# Designing a minibinder against CheX

How does a small protein grip a surface that is oily in some places and charged in others? On the chemotaxis protein CheX from an uncultured Butyricicoccus species, the helical face at this site mixes nonpolar Met24, Val71 and Val92 with acidic Asp84 and Glu88 and basic Arg99. Covering nonpolar groups is generally favorable, but burying polar ones without partners is costly.

The target sequence: MNSLTHEQMQSILNNVMIGTTSQMANIDLKNQEFSLSDDLCTVNMMFAGNCEVTISLYADKSFLVRLTQEVLQEQEVTAEDVEDTAKEYLNVICGHLTRELFPLVNRPTKLSFPSFQNGRHTLDKETQYSCELYYINKDKDGVLLVLELSMHPNE

The starting binder, two helices joined by a loop: SAEEEIEELIDRFLRLVSLYLDIIETAEKYKSEDFDYIPGSRLPFLIKLFFNLLKKIYEIIKKSQ

Every structure and outcome here is a computed prediction, and none comes from an experiment. Each candidate mutates the baseline, the best binder so far.

## 1. L19F and F45A

Binder Leu19, in the first helix, rests on target Gln23, Met24, Val92 and His96. Phe45, in the second, covers target Val71, Asp84, Thr85 and Glu88. Would L19F with F45A disrupt predicted binding?

Yes, the prediction worsens, and the baseline stays. No reliable complex emerges. Crowding at 19 or a cavity at 45 could be responsible.

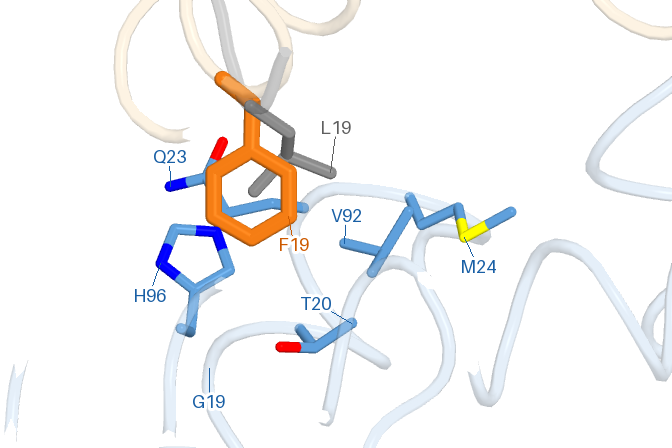
L19F near target Gln23, Met24, Val92 and His96, with the old side chain gray, the new one orange and target residues blue. Only one of the repeated predictions is pictured each time, with dashes for its possible hydrogen bonds; only those that persist from model to model count as bonds in the text.

## 2. R42T

Binder Arg42, early in the second helix, lies against target Glu88 and Asn91. Is the R42T candidate predicted to be a stronger or weaker binder?

Stronger, and it becomes the baseline. Thr42 hydrogen-bonds to both residues, while binder Phe35 gains contact with target Thr98. A polar group that actually pairs with these neighbors seems more useful than a positive charge nearby.

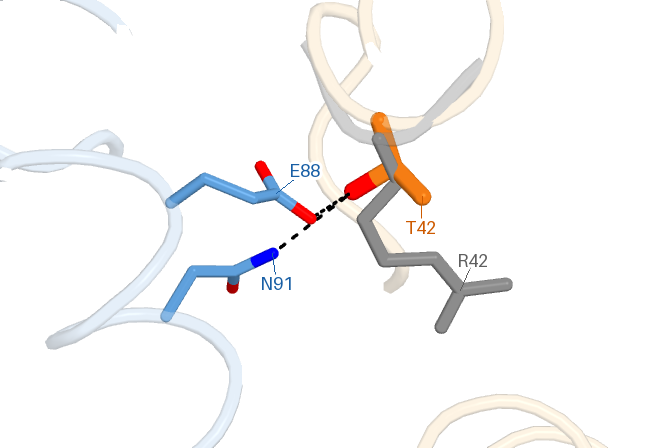
R42T beside target Glu88 and Asn91.

## 3. D34E and K56P

Asp34, in the binder's loop, grazes target Thr109 and Lys110. Lys56, in the second helix, hydrogen-bonds to the backbone of target Gln73. True or false: D34E with K56P would boost predicted affinity.

False; computed affinity falls. Glu34 only brushes target Arg107, and Pro56 has no lasting contact. Proline cannot donate a hydrogen bond and tends to distort helices, making it a plausible but unproven cause.

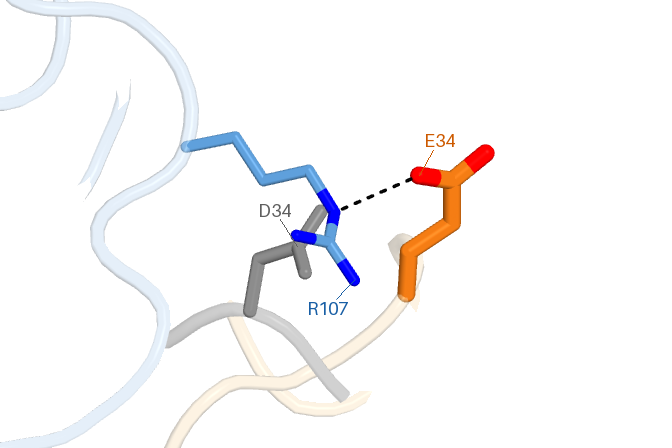
D34E near target Arg107, with the old binder superimposed on the new pose.

## 4. T26Q and P39R

Binder Thr26, in the first helix, hydrogen-bonds to target Arg99, and loop residue Pro39 sits against target Asn91 and Phe113. Would T26Q with P39R be expected to bind more weakly than the baseline, or more strongly?

More weakly, most likely. Gln26 touches Arg99 without the hydrogen bond, and Arg39 finds no stable partner. Either loss might matter.

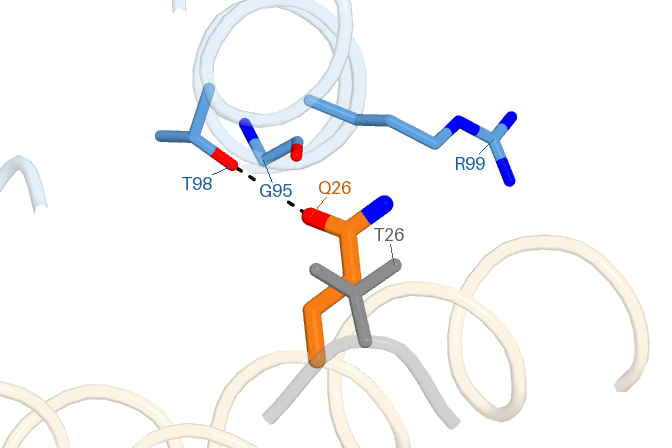
T26Q near target Gly95, Thr98 and Arg99.

## 5. Y20N and Y37N

Binder Tyr20, in the first helix, hydrogen-bonds to target Glu88 and touches Val92. Loop residue Tyr37 leans on target Leu111. Would Y20N with Y37N disrupt modelled binding?

Yes, modelled binding suffers. Asn20 scarcely reaches its neighbors, while Asn37 contacts target Lys110 and hydrogen-bonds to the Thr109 backbone. That bond probably cannot repay the loss of two aromatic surfaces.

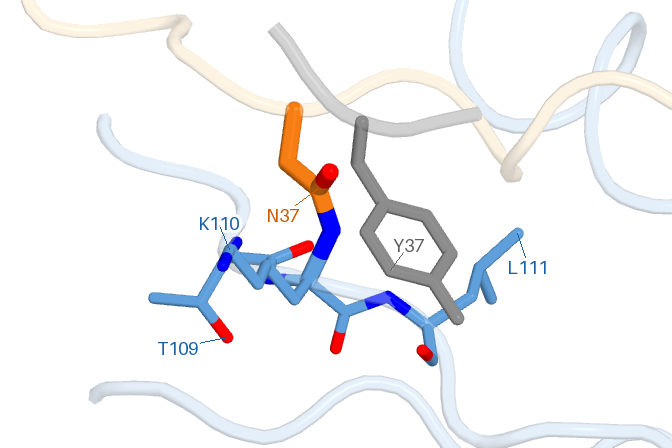
Y37N near target Thr109, Lys110 and Leu111, with the old binder superimposed on the new pose.

## 6. R12L and F45Y

Binder Arg12, in the first helix, forms a salt bridge with target Glu70, hydrogen-bonds to the Ala25 backbone and touches Asn26 and Gln73. Phe45 covers the patch around target Val71. Is R12L with F45Y stronger or weaker in prediction?

Weaker. Leu12 retains only Gln73, whereas Tyr45 keeps its packing and adds a hydrogen bond to target Thr85. This points toward the lost arginine, although neither mutation is isolated.

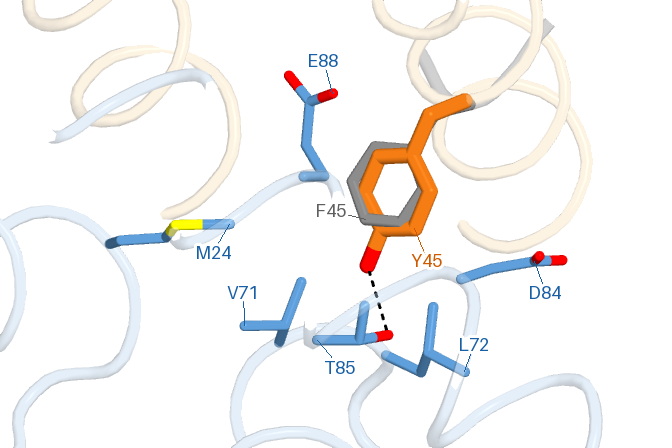
F45Y near target Val71, Asp84, Thr85 and Glu88.

## 7. A27Y

Ala27, in the binder's first helix, makes no consistent target contact. True or false: A27Y would raise computed affinity.

False; it stays about level, and the baseline is kept. Tyr27 also misses the target, so its larger surface apparently has nothing to offer.

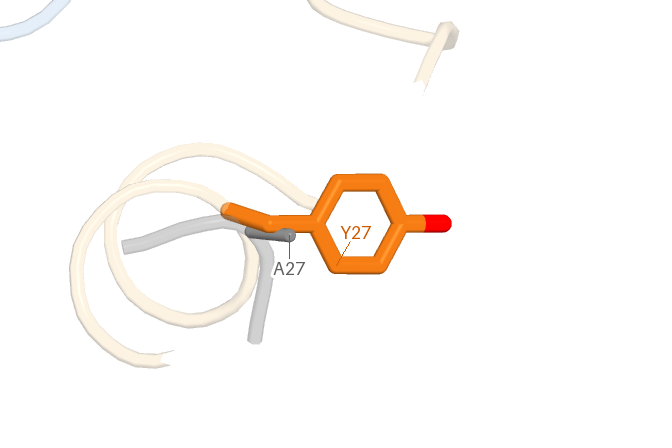
A27Y, with no target residue close enough to show.

## 8. L19F and Y37D

Binder Leu19 sits among target Gln23, Met24, Val92 and His96, and Tyr37 touches target Leu111. Would L19F with Y37D be predicted to bind more weakly or more strongly?

Far more weakly, most likely, with no dependable pose. Phe19 may be too bulky, and Asp37 would bring charge to a nonpolar contact. Their effects cannot be separated.

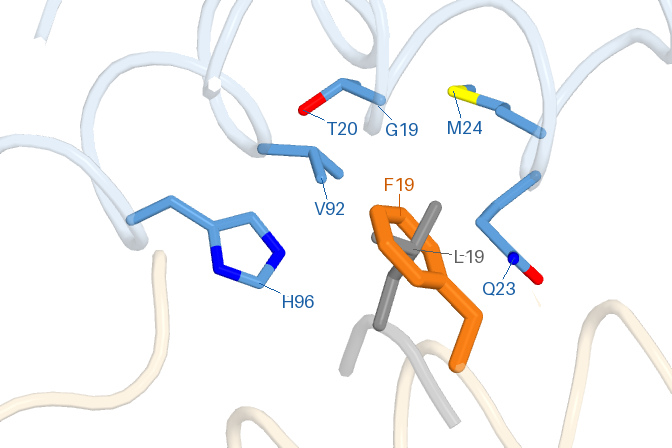
L19F near target Gln23, Met24, Val92 and His96.

## 9. I38N

Ile38, in the binder's loop, has no persistent target partner. Would I38N disrupt predicted binding?

No, the prediction looks undisturbed, and the mutation is not kept. Asn38 grazes target Phe113. Binder Tyr37 gains a hydrogen bond to target Asn91, but Asp22 and Pro39 lose contacts, perhaps cancelling the benefit.

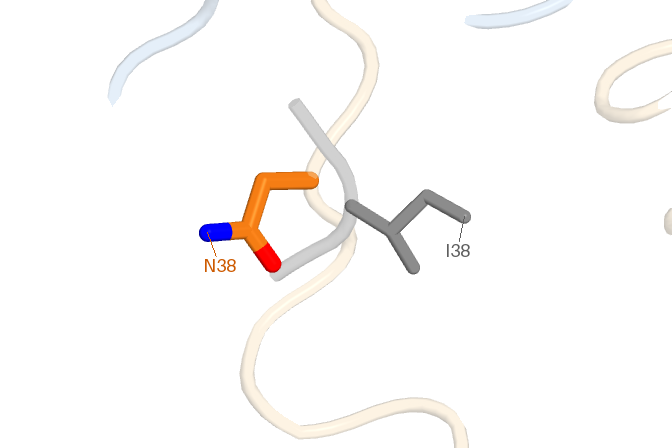
I38N, with no target residue near enough to draw.

## 10. L16E and F45Y

Binder Leu16, in the first helix, rests on target Met24, and Phe45 spans target Val71, Asp84, Thr85 and Glu88. Is L16E with F45Y a stronger or weaker binder in the model?

Much weaker, with no trustworthy complex. Tyr45 still packed in candidate 6, so suspicion falls on burying a negative charge beside methionine.

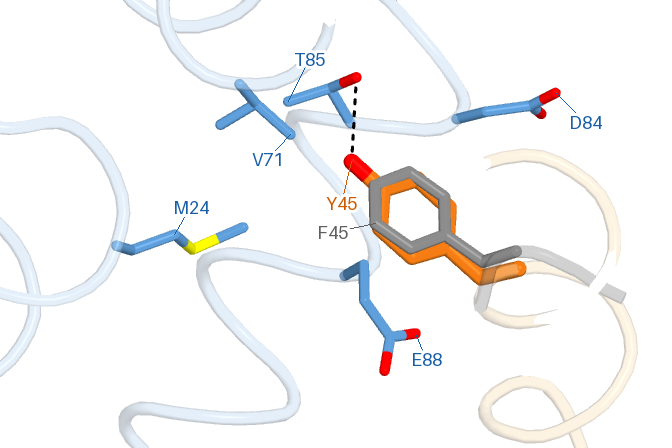
F45Y near target Met24, Val71, Asp84, Thr85 and Glu88.

## 11. T42H

Binder Thr42 hydrogen-bonds to target Glu88 and Asn91. True or false: T42H would improve predicted affinity.

False; it remains roughly level, so Thr42 stays. His42 makes both hydrogen bonds and packs against target Asn91 and Val92. Two different shapes perform alike, suggesting that the polar pairing is what counts.

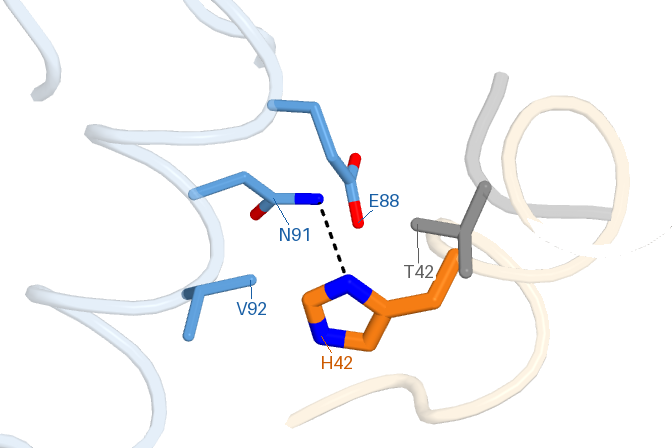
T42H beside target Glu88, Asn91 and Val92.

## 12. R15E

Arg15, in the binder's first helix, hydrogen-bonds through its backbone to target Gln23. Would R15E be expected to bind more weakly or more strongly?

More weakly, most likely. Glu15 loses the bond and hardly meets Gln23. Since that bond used the backbone, the charge reversal may act indirectly, by shifting the helix.

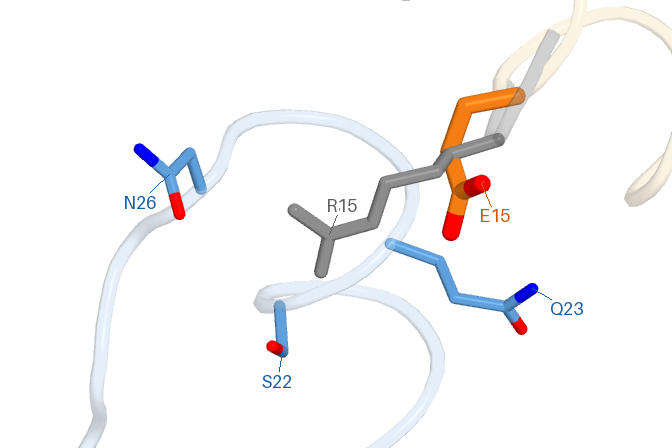
R15E near target Ser22, Gln23 and Asn26.

## 13. Y37F and F45E

Binder Tyr37 contacts target Leu111, and Phe45 lies across target Val71, Asp84, Thr85 and Glu88. Would Y37F with F45E disrupt computed binding?

Yes, the prediction deteriorates sharply. Phe37 still reaches Leu111, but Glu45 retains only Glu88, and binder Thr42 loses its bond to that residue. Replacing a ring with an acid among the target's acids is the likelier cause.

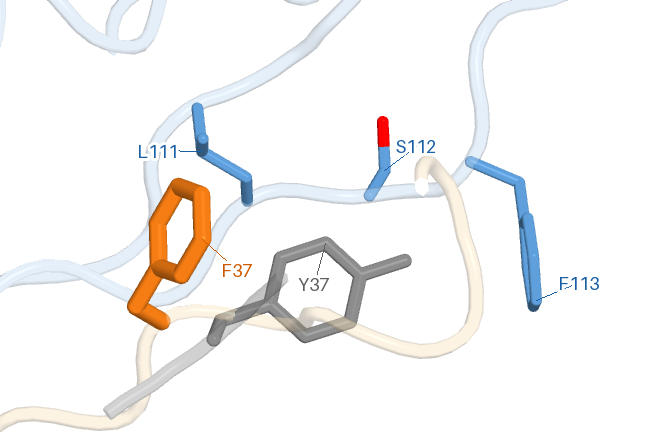
Y37F near target Leu111, Ser112 and Phe113.

## 14. P39R

Binder Pro39 nestles against target Asn91 and Phe113. Is P39R alone predicted to be stronger or weaker than the baseline?

Weaker. Arg39 again holds no contact, so this mutation could account for the decline in candidate 4. Proline probably supplies both compact packing and a stiffer loop.

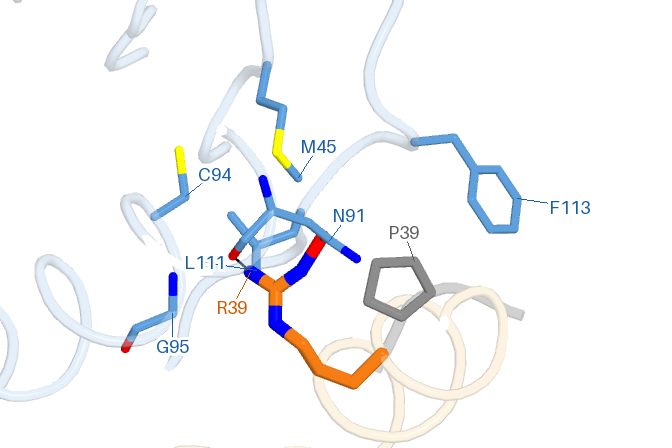
P39R near target Asn91, Leu111 and Phe113.

## 15. P39S and F45I

Binder Pro39 touches target Asn91 and Phe113, while Phe45 covers Val71 and its polar neighbors on the target. True or false: P39S with F45I would boost modelled affinity.

False; modelled affinity drops. Ser39 trades its packing for a hydrogen bond to target Glu88, and Ile45 exchanges Val71 for Leu72. The binder's first helix loses three hydrogen bonds, hinting at a poorer overall fit.

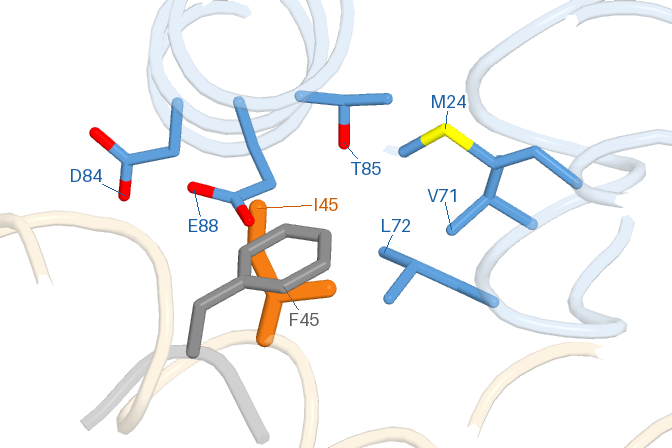
F45I near target Val71, Leu72, Asp84, Thr85 and Glu88.

## 16. L19Y

Binder Leu19 fits against target Gln23, Met24, Val92 and His96. Would L19Y be predicted to bind more weakly or more strongly?

More weakly, most likely. Tyr19 hydrogen-bonds to target Thr20 but leaves Met24, and binder Arg15 and Ser18 lose their bonds to target Gln23. Together with both Phe19 candidates, this suggests that a ring fits poorly here.

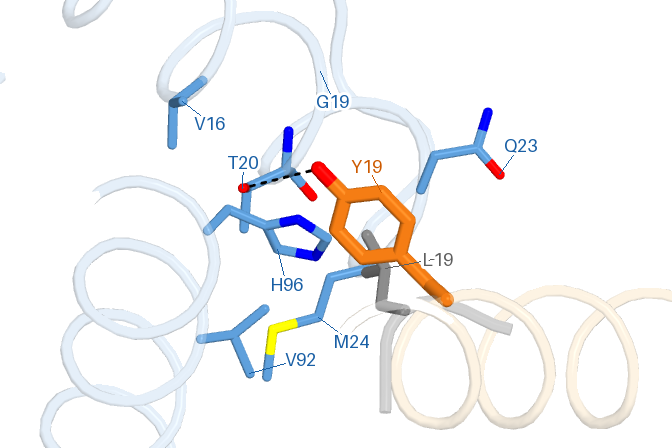
L19Y near target Thr20, Gln23, Met24, Val92 and His96.

## 17. L16Q and T26I

Binder Leu16 touches target Met24, and binder Thr26 hydrogen-bonds to target Arg99. Would L16Q with T26I disrupt predicted binding?

No, it enhances predicted binding, and both mutations enter the baseline. Gln16 keeps the Met24 contact and hydrogen-bonds to the backbones of target Met24 and Val71. Ile26 only skims target Gly95, His96, Thr98 and Arg99. Unlike glutamate, glutamine can donate to backbone carbonyls without burying a charge, which may explain the gain, though the credit belongs to the pair.

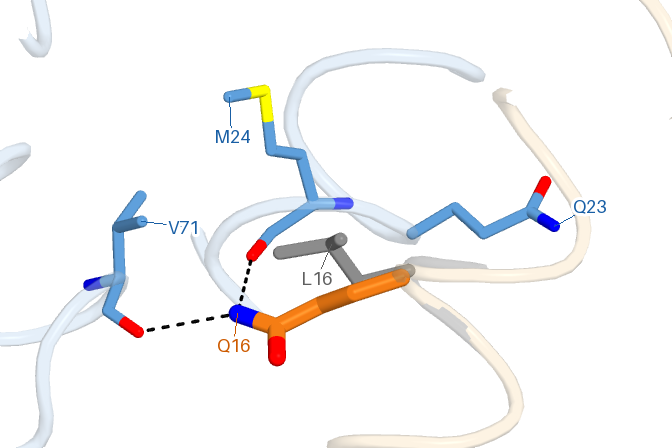
L16Q near target Gln23, Met24 and Val71.

## 18. I38N

In the new baseline, loop residue Ile38 still lacks a regular target contact. Is I38N now a stronger or weaker binder in prediction?

Stronger, and it becomes the baseline. Asn38 itself only brushes target Phe113. Binder Asp22 gains a hydrogen bond to target His96, Ile26 settles against His96, and Tyr30 reaches target Thr98, while three other hydrogen bonds disappear. The effect seems indirect and, given candidate 9, dependent on the surrounding sequence.

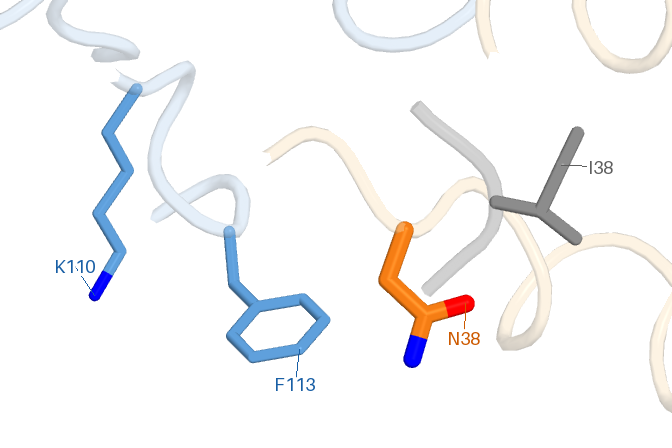
I38N near target Lys110 and Phe113.

## 19. A27Y

Binder Ala27 remains out of steady contact with the target. True or false: A27Y would lift predicted affinity on this baseline.

False; predicted affinity falls, and Ala27 stays. Tyr27 finds no partner, while hydrogen bonds from binder Asp22 to target His96 and from Tyr37 to the target's Asn91 backbone vanish. The ring may disturb the binder's own packing, but its contacts do not settle the matter.

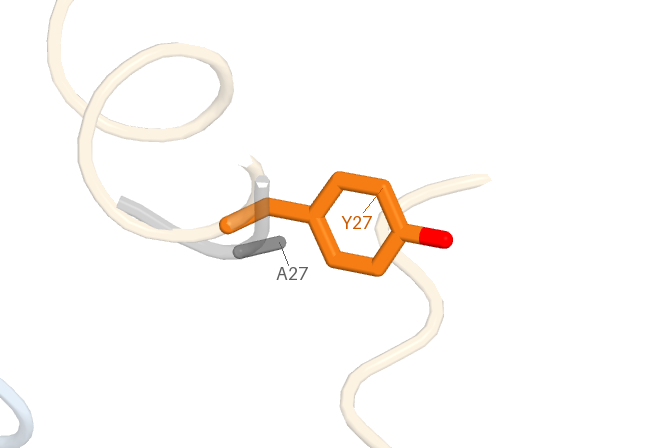
A27Y, with no target residue within drawing range.

## What does this target want?

The best design is candidate 18, carrying L16Q, T26I, I38N and R42T. Its modelled interface is confident, and its predicted binding is far better than the starting binder's.

The final sequence: SAEEEIEELIDRFLRQVSLYLDIIEIAEKYKSEDFDYNPGSTLPFLIKLFFNLLKKIYEIIKKSQ

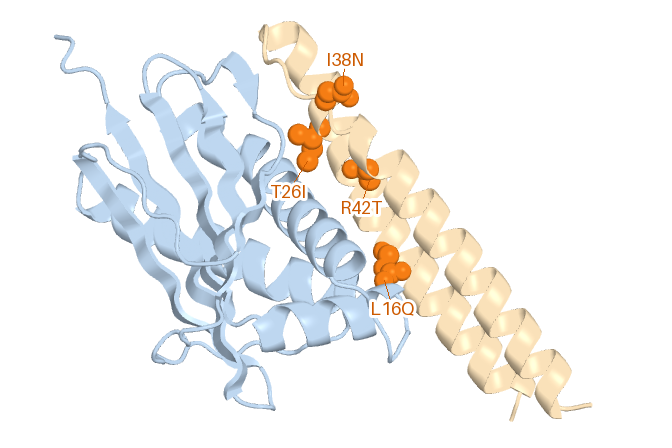
The final complex, with the target pale blue, the binder pale orange and the side chains that differ from the start as orange spheres.

The predictions favor a nonpolar center: binder Leu19 and Ile23 against target Val92 and His96, with Phe45 and Leu49 over target Val71. In the loop, they favor keeping Pro39 and an aromatic residue at 37 beside target Leu111. Binder Phe35, never mutated, packs broadly around target Phe102 and Leu111.

They also favor polar groups with specific partners. Binder Gln16 reaches the target backbone, threonine or histidine at 42 pairs with target Glu88 and Asn91, and Arg12 and Lys48 meet the target acids Glu70, Asp81 and Asp84. Binder Ile26 arrives only together with Gln16, and Asn38 helps only once that pair is present.

The predictions discourage rings at binder positions 19 and 27, arginine at 39 and glutamate at 15. On the evidence of paired mutations, they also disfavor acids at 16, 37 and 45 and proline at 56. A new hydrogen bond appears worthwhile chiefly when the surrounding fit survives.